Tuning an antibody Fv against a LytR protein

The target is the LytR cell envelope-related transcriptional attenuator from Actinomycetospora, or possibly one domain of it: MGPPMGPSIAPGAADAGPPAVTSAVTVRVYNNSTIIGLADRAADELRRRGWNVVEVGNYPYGVIPVSTVYFRVGTEEEHAARVLAEQFGVRAMPRFEGIRDASPGLILIATRDWGAGTG

The starting Fv is: VH: QVQLVQSGGEVKKPGASVKVSCKASGYSSDLHFLSWVRQAPGQGLEWMGWINADLGQTKYAQKVQGRVSMTIDTHTSTANMELRSLRSDDTAVYYCAKDNRGLKSLLDWEALGVWGQGTTVTVSS VL: DVVMTQSPLSLPVTLGQPASISCRSSQSFLSSNSNSLLSWFQQRPGQSPRRLIYKVSKRASGVPDRFSGSGSGTDFTLKISRVEAEDVGVYYCMQMLQPPVTFGGGTKVEIK

The predicted pose of the binder on its target:
């Protein structure tokens, strides 16, 4: 759930609603490029949109062709991944086998196209 | 614990090819990423390349580019490295090595955390 | 390519004394920094390399606490606080900041 859509004059109602999608999951962000600081920048952009980024690092195991957010199928991550992907113009995909067993939460692997597809 | 077990040593003539196999076994032995590193007698470690089966990609060190092929069969958890057009300076111990996955965080995936026992390849005329 | 330069190449030490090994990179490790990018390996005589340190300063599982890693930027250090006989071998630093993966030239630790 993004910012409230209707009137914001009902302060107690926000406490009764379901958590926003950005608070339902954690996000881990990894740099899959040679651009210094790319994942740190992506993490800051995600945090400004309310995402809970808990880890920033590198994914040095090849080249993913476009920035991608990975999710666990059949979990709340699937919806969250689609929302994140739409916000930032990235691809959403199920986790691939090599990252299947990583901790719960979204895994954003940013590559050199991060920020290029602003829409 | 994951273990990497390599094929036995080989003696080859210049111009021949060699294929070194590397099989992952033990607990949680899925093999999706693998590096090859060699060590000539009395010398340091030299990275030869890696293969990422999840992405269908390989990267080879420039010194061996064009002579090396790396594969992973994920069903059998077996990797192969083939080096062609062998020269005497290819004499070395060849190691396979993979990340030691911490299961929790990609930050804890330790590059080259698990190593095979090594395969000695001797190239002599 | 990132060049990793180790010093010294040979390090004779007395049992129970400290040892220090230096590794310098040709490129700085920057703000996406620190994580799994700089590692140290030990190779005992006749054995495969063994990971000691990853992420600059984290000890791998089963590595004694007499081993420690430190550093930033271009300069990194592996220390052994009290050398034991089993610590004989060659030590290598390795970077994964930029492909291709590169190793330092090695430091041979010997008991004198």
């Amino acid at each position: 759930m993004g910012p409230p859509m209707g009137p914001s004059i009902a302060p107690g109602a926000a406490d009764a609603g379901p958590p926003a999608v950005t608070s339902a999951v954690t996000v881990r962000v990894y740099n899959n490029s040679t651009i210094i600081g790319l994942a740190d920048r992506a993490a800051d952009e995600l945090r400004r949109r309310g995402w809970n980024v808990v880890e920033v690092g590198n994914y040095p195991y090849g080249v993913i062709p476009v920035s991608t957010v990975y999710f666990r199928v059949g979990t709340e991550e699937e919806h969250a991944a689609r929302v994140l992907a739409e916000q930032f113009g990235v691809r959403a995909m199920p986790r691939f086998e090599g990252i299947r067993d990583a901790s719960p939460g979204l895994i954003l692997i940013a590559t050199r196209d991060w920020g290029a597809g602003t829409g | 614990q994951v273990q990497l077990v390599q094929s036995g040593g080989e003696v080859k003539k210049p111009g021949a090819s060699v294929k070194v196999s590397c099989k992952a076994s033990g607990y949680s032995s899925d093999l999706h990423f693998l590096s090859w590193v060699r060590q000539a007698p009395g010398q340091g470690l030299e990275w030869m390349g890696w293969i990422n089966a999840d992405l269908g990609q390989t990267k080879y060190a420039q010194k061996v580019q064009g002579r090396v092929s790396m594969t992973i069969d994920t069903h059998t958890s077996t990797a192969n490295m083939e080096l062609r057009s062998l020269r005497s300076d290819d004499t070395a111990v060849y190691y396979c090595a993979k990340d030691n996955r911490g299961l929790k965080s990609l930050l804890d995936w330790e590059a080259l955390g698990v190593w095979g026992q090594g395969t000695t390849v001797t190239v002599s005329s | 390519d990132v060049v990793m330069t180790q010093s010294p190449l040979s390090l004779p030490v007395t049992l129970g004394q400290p040892a220090s090994i230096s590794c310098r990179s040709s490129q700085s490790f920057l703000s996406s920094n620190s994580n799994s990018l700089l590692s140290w390996f030990q190779q005992r005589p006749g054995q495969s390399p063994r990971r000691l340190i990853y992420k600059v300063s984290k000890r791998a599982s089963g590595v004694p606490d007499r081993f420690s890693g430190s550093g930033s930027g271009t300069d990194f250090t592996l220390k052994i606080s009290r050398v034991e006989a089993e610590d004989v071998g060659v030590y290598y630093c390795m970077q994964m900041l930029q492909p291709p993966v590169t190793f330092g030239g090695g430091t041979k630790v010997e008991i004198k």

Numbering runs sequentially along each chain. Antibody residues are marked VH or VL, and unmarked residues belong to the target. The site includes one loop running from Y59 to I64, another from F96 to S103, and strand residues such as Y30, E55 and N58. Every structure and binding change here is computed, not measured. Each mutant is made from the incumbent, the best design so far.

1. Q: Is VH L106I predicted to bind more poorly than the starting design? A: No, comparably, so the start remains the incumbent. In CDR-H3, isoleucine keeps leucine's packing against Y30 and I99 and adds I107, while VL N35 loses a hydrogen bond to V56. Either aliphatic side chain seems to suit this hydrophobic patch.

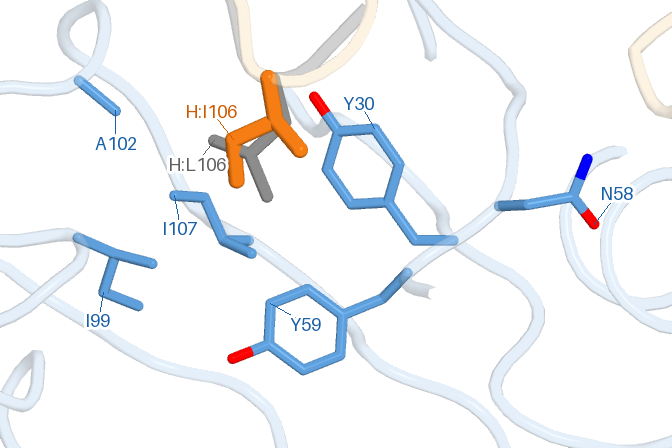
VH L106I, with the old side chain gray, the new one orange, and target residues including Y30, I99 and I107 blue. The close-ups each come from a single predicted structure, whose polar contacts are dashed; a bond that most other predictions lack is treated as absent in the text.

2. Q: How does predicted affinity change with VH D54F? A: It falls. The CDR-H2 aspartate rests against F96 and hydrogen-bonds to the G98 backbone. Phenylalanine lies against E97 and G98 but cannot make that bond. The pose shifts, VH H32 leaves E97 and G98, and VH N52 loses its bond to Y59, suggesting that aspartate helps seat these loops.

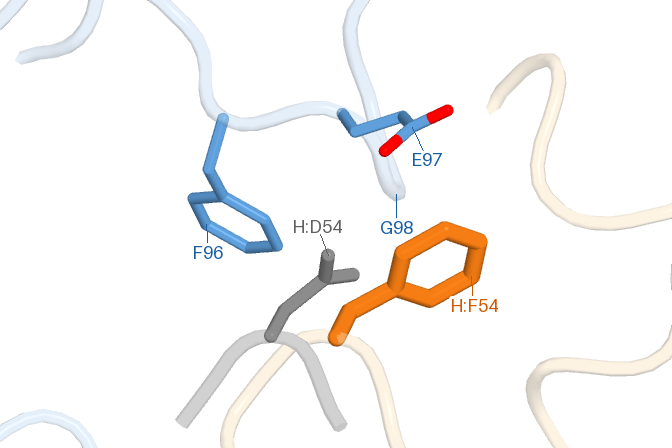
VH D54F beside target F96, E97 and G98.

3. Q: Where does VH K104W land relative to the incumbent? A: Below it in predicted binding. This CDR-H3 position holds S103 through its main chain. Tryptophan retains a hydrogen bond there but loses the one joining the two backbones, perhaps because its bulk disturbs their alignment.

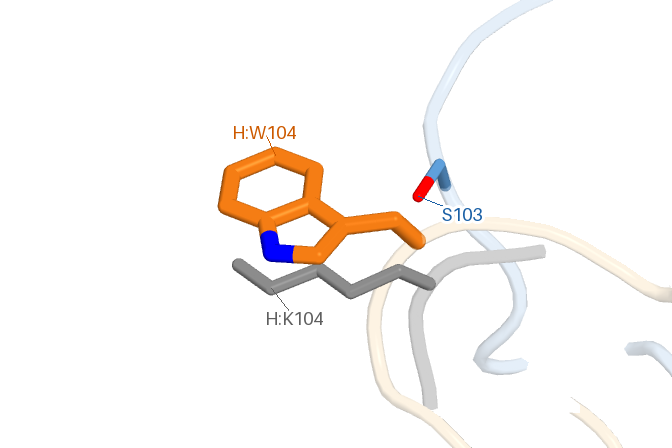
VH K104W with target S103.

4. Q: Is VH R101P bad news for binding? A: Yes, predicted binding suffers. The CDR-H3 arginine lies against G98 and hydrogen-bonds to its backbone. Proline makes no lasting contact, and VH W109 loses I99. A rigid residue with no hydrogen-bond donor probably serves this spot poorly.

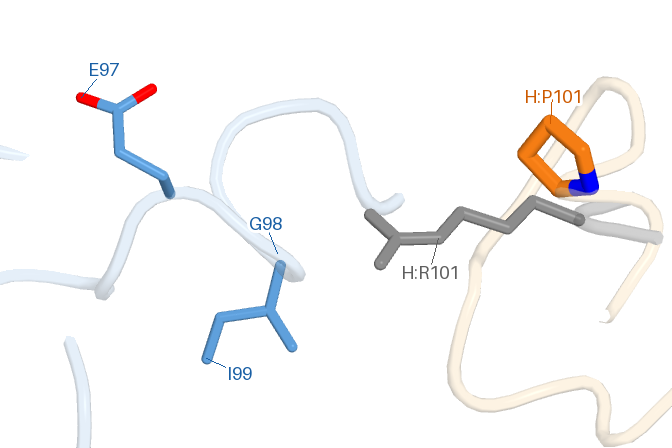
VH R101P with target E97, G98 and I99.

5. Q: Is predicted binding better after VL Q98I, or not? A: Better, and this mutant becomes the incumbent. The CDR-L3 glutamine sits against T34, whereas isoleucine has no stable target partner. Elsewhere, VH D99 gains packing and a hydrogen bond with Y61, while VH L107 loses Y30 and VL N35 loses its bond to V56. The benefit may be indirect, and the contacts do not settle its cause.

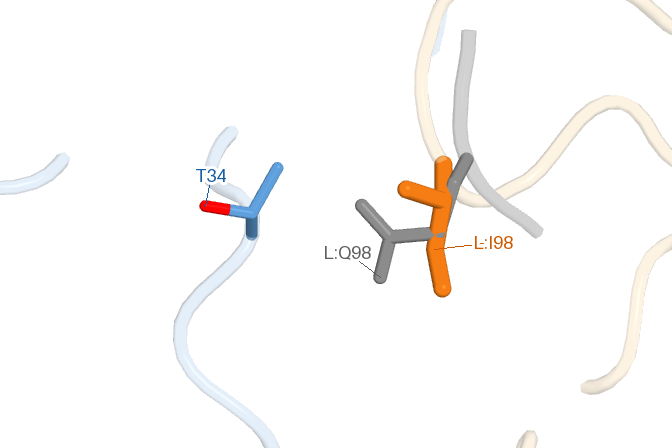
VL Q98I with target T34.

6. Q: Would you expect VH S105R to bind more poorly than the incumbent? A: It is predicted to bind far more poorly. The CDR-H3 serine hydrogen-bonds to E55. Arginine forms no salt bridge in return and only grazes R28 and S103. VH D99 also loses Y61, and VH K104 its backbone pairing with S103. Arginine may simply be too long here.

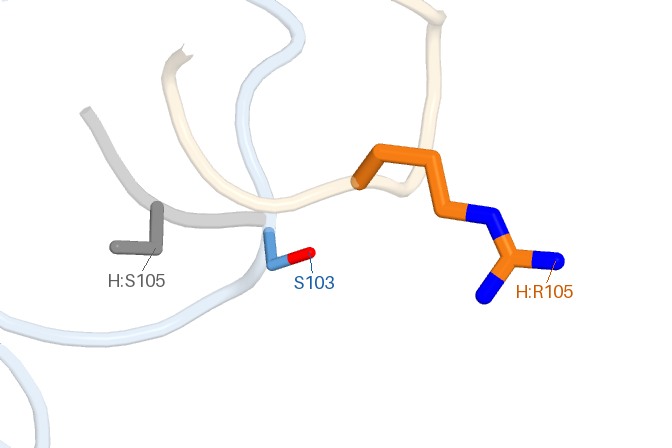
VH S105R near target S103, with the old binder superimposed on the new pose.

7. Q: What happens to predicted affinity with VL P99E? A: It drops sharply. The CDR-L3 proline only brushes T34, and glutamate only brushes P60, while VH D99 stops packing against Y61. These small changes hardly explain the loss. Proline may hold the loop's shape, or the added charge may be unwelcome.

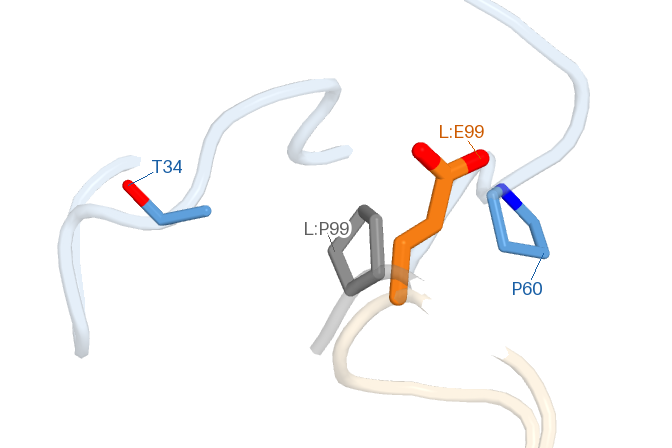
VL P99E with target T34 and P60.

8. Q: Where does VL L97V stand against the incumbent? A: Far below it in predicted binding. Leucine reaches from CDR-L3 to N58, but the shorter, beta-branched valine makes no sustained contact. Reach seems to matter, since new packing elsewhere, including VL M96 against P60, does not compensate.

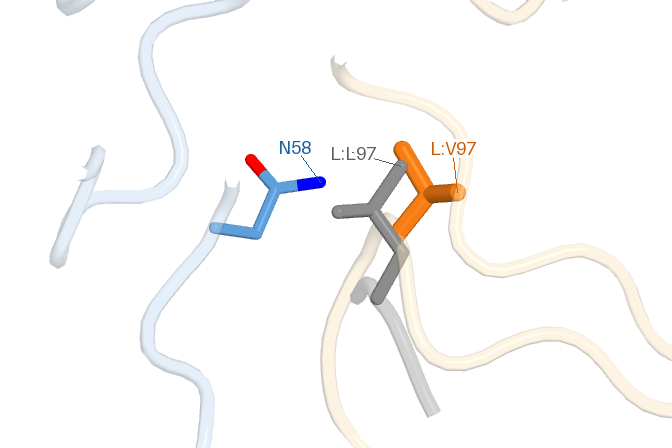
VL L97V with target N58.

9. Q: Does VH F33I spell trouble for binding? A: No, predicted binding rises, and the substitution is carried forward. Both side chains meet Y61 from CDR-H1. With isoleucine, VH N52 also packs against Y61 and VH L55 against Y59, although VH D99 loses its hold on Y61. The smaller side chain may let CDR-H2 settle closer.

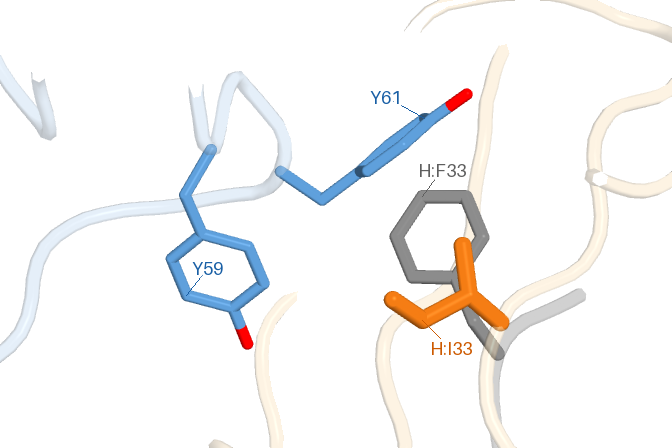
VH F33I beside target Y59 and Y61.

10. Q: Does VL M96H improve predicted binding, or not? A: No, it worsens it. Methionine in CDR-L3 lies across P60 and Y61. Histidine merely skims P60, and VL L37 loses that proline too. A flexible, nonpolar side chain apparently fits these rings better than a polar imidazole.

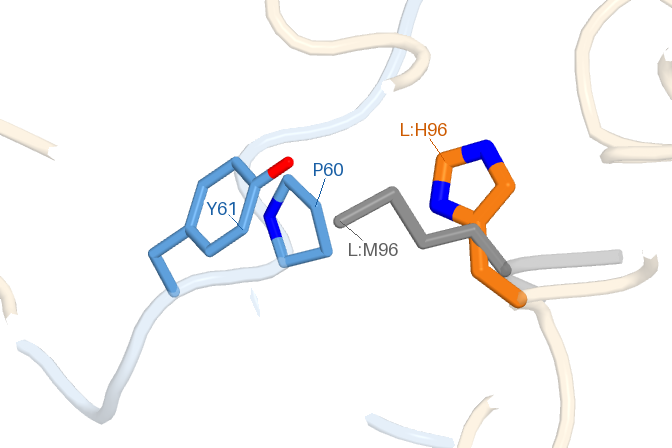
VL M96H with target P60 and Y61.

11. Q: Is VH H32Y predicted to bind more weakly than the incumbent? A: No, about equally, so histidine stays. Both rings lie against E97 and G98 from CDR-H1, and tyrosine's hydroxyl adds no target contact.

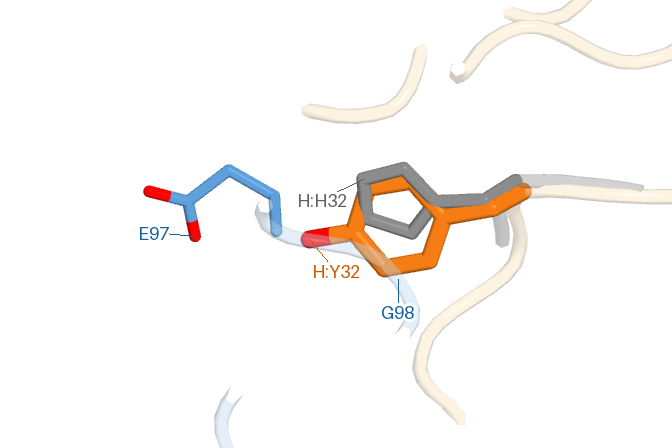
VH H32Y beside target E97 and G98.

12. Q: How does predicted affinity respond to VH W50Y? A: It falls. Tyrosine keeps this CDR-H2 position against Y61 and G62 and adds a hydrogen bond to the G62 backbone, while VH D99 regains Y61. However, VH L55 loses Y59, and VH L106 loses A102 and I107. The packing lost with the larger ring may outweigh the new bonds.

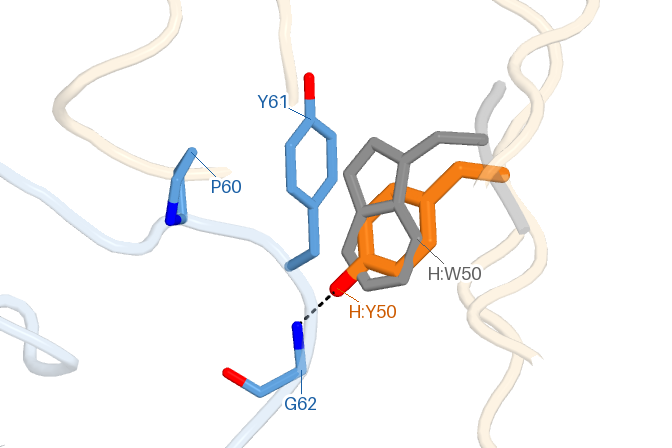
VH W50Y with target P60, Y61 and G62.

13. Q: Where does VH E110G land relative to the incumbent? A: Above it in predicted binding, so it takes over. The CDR-H3 glutamate rests on N58 and hydrogen-bonds to its backbone. Glycine instead bonds to Y61 through its own main chain, while VH D99 recovers Y61 and VH W109 gains N58. Removing the side chain plausibly gives the loop room to fit more closely.

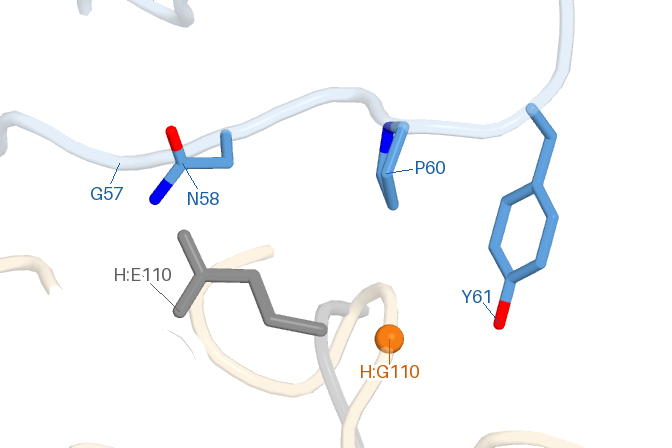
VH E110G with target G57, N58, P60 and Y61.

14. Q: Is VH L112P bad news for binding? A: No, the prediction is neutral, and the incumbent stays. Leucine only grazes Y61, and proline has no regular contact. Further back in CDR-H3, VH L107 picks up Y30 and I99 as VH L106 lets them go, an exchange that may roughly balance.

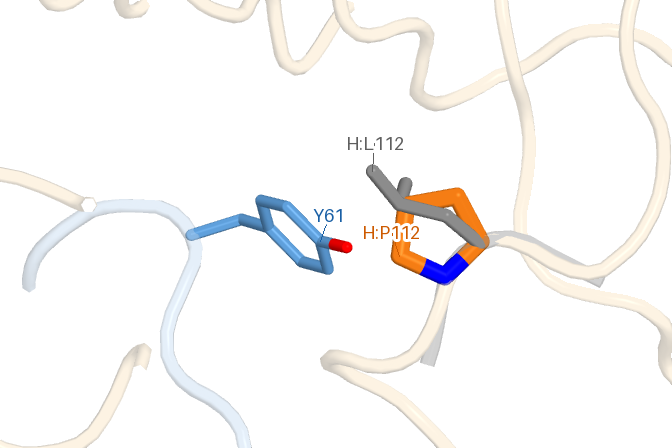
VH L112P with target Y61.

15. Q: Is predicted binding better after VL S31N, or not? A: It is essentially unchanged, so serine stays. Neither small polar residue engages the target consistently from this CDR-L1 position, which probably explains the indifference.

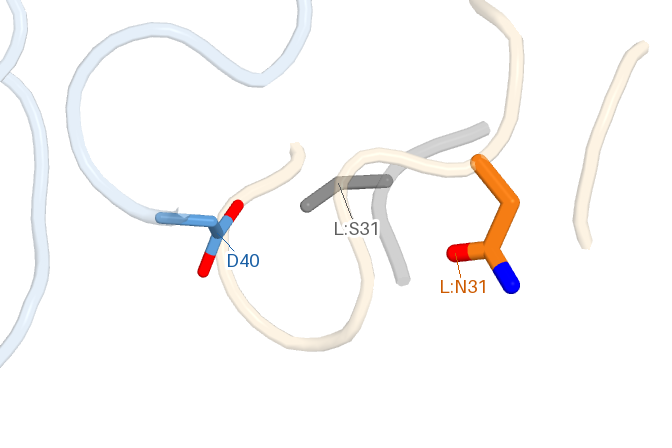
VL S31N with target D40.

16. Q: Would you expect VH G110D to bind more poorly than the incumbent? A: It does in the prediction, so glycine stays. Aspartate gives up the backbone hydrogen bond to Y61 and only brushes N58 and P60. VH W109 loses N58, and VH L103 its bond to S103. Both acidic residues trail glycine here, though size, charge or backbone freedom could each be responsible.

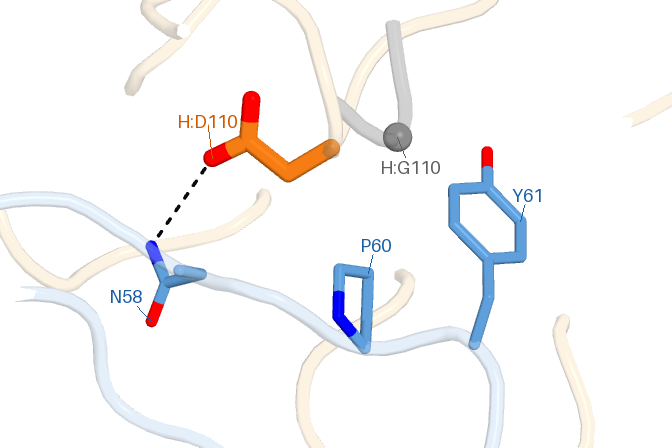
VH G110D with target N58, P60 and Y61.

The best design overall combines VH F33I/E110G with VL Q98I. It is predicted to bind far better than the start, through a confidently modelled interface.

Its sequence is: VH: QVQLVQSGGEVKKPGASVKVSCKASGYSSDLHILSWVRQAPGQGLEWMGWINADLGQTKYAQKVQGRVSMTIDTHTSTANMELRSLRSDDTAVYYCAKDNRGLKSLLDWGALGVWGQGTTVTVSS VL: DVVMTQSPLSLPVTLGQPASISCRSSQSFLSSNSNSLLSWFQQRPGQSPRRLIYKVSKRASGVPDRFSGSGSGTDFTLKISRVEAEDVGVYYCMQMLIPPVTFGGGTKVEIK

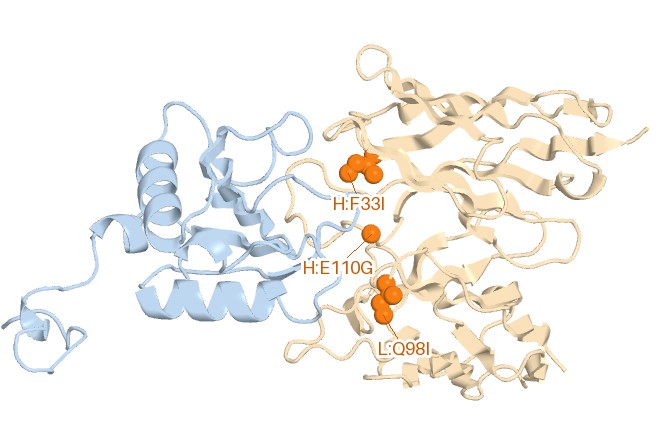
The final complex, with the target pale blue, the binder pale orange, and side chains that differ from the start as orange spheres.

What does this target want from a binder? The predictions favor a close, largely nonpolar fit around Y59, P60 and Y61. That means isoleucine over phenylalanine at VH 33, tryptophan at VH 50, methionine at VL 96, and glycine at VH 110, whose backbone bonds to Y61. VH W109, never varied, spans this loop and the Y30 and I99 patch, where VH 106 accepts leucine or isoleucine. In CDR-L3, they favor leucine at VL 97, isoleucine at VL 98 and proline at VL 99, though direct contacts only partly explain why.

Among polar residues, the predictions favor keeping VH D54 and VH R101, which bond to the G98 backbone, and keeping VH K104 and VH S105 over the bulkier replacements tried. They argue against acids at VH 110 or VL 99, proline at VH 101, and histidine at VL 96. They also caution against judging a substitution by one new hydrogen bond, since packing elsewhere may be lost along with it.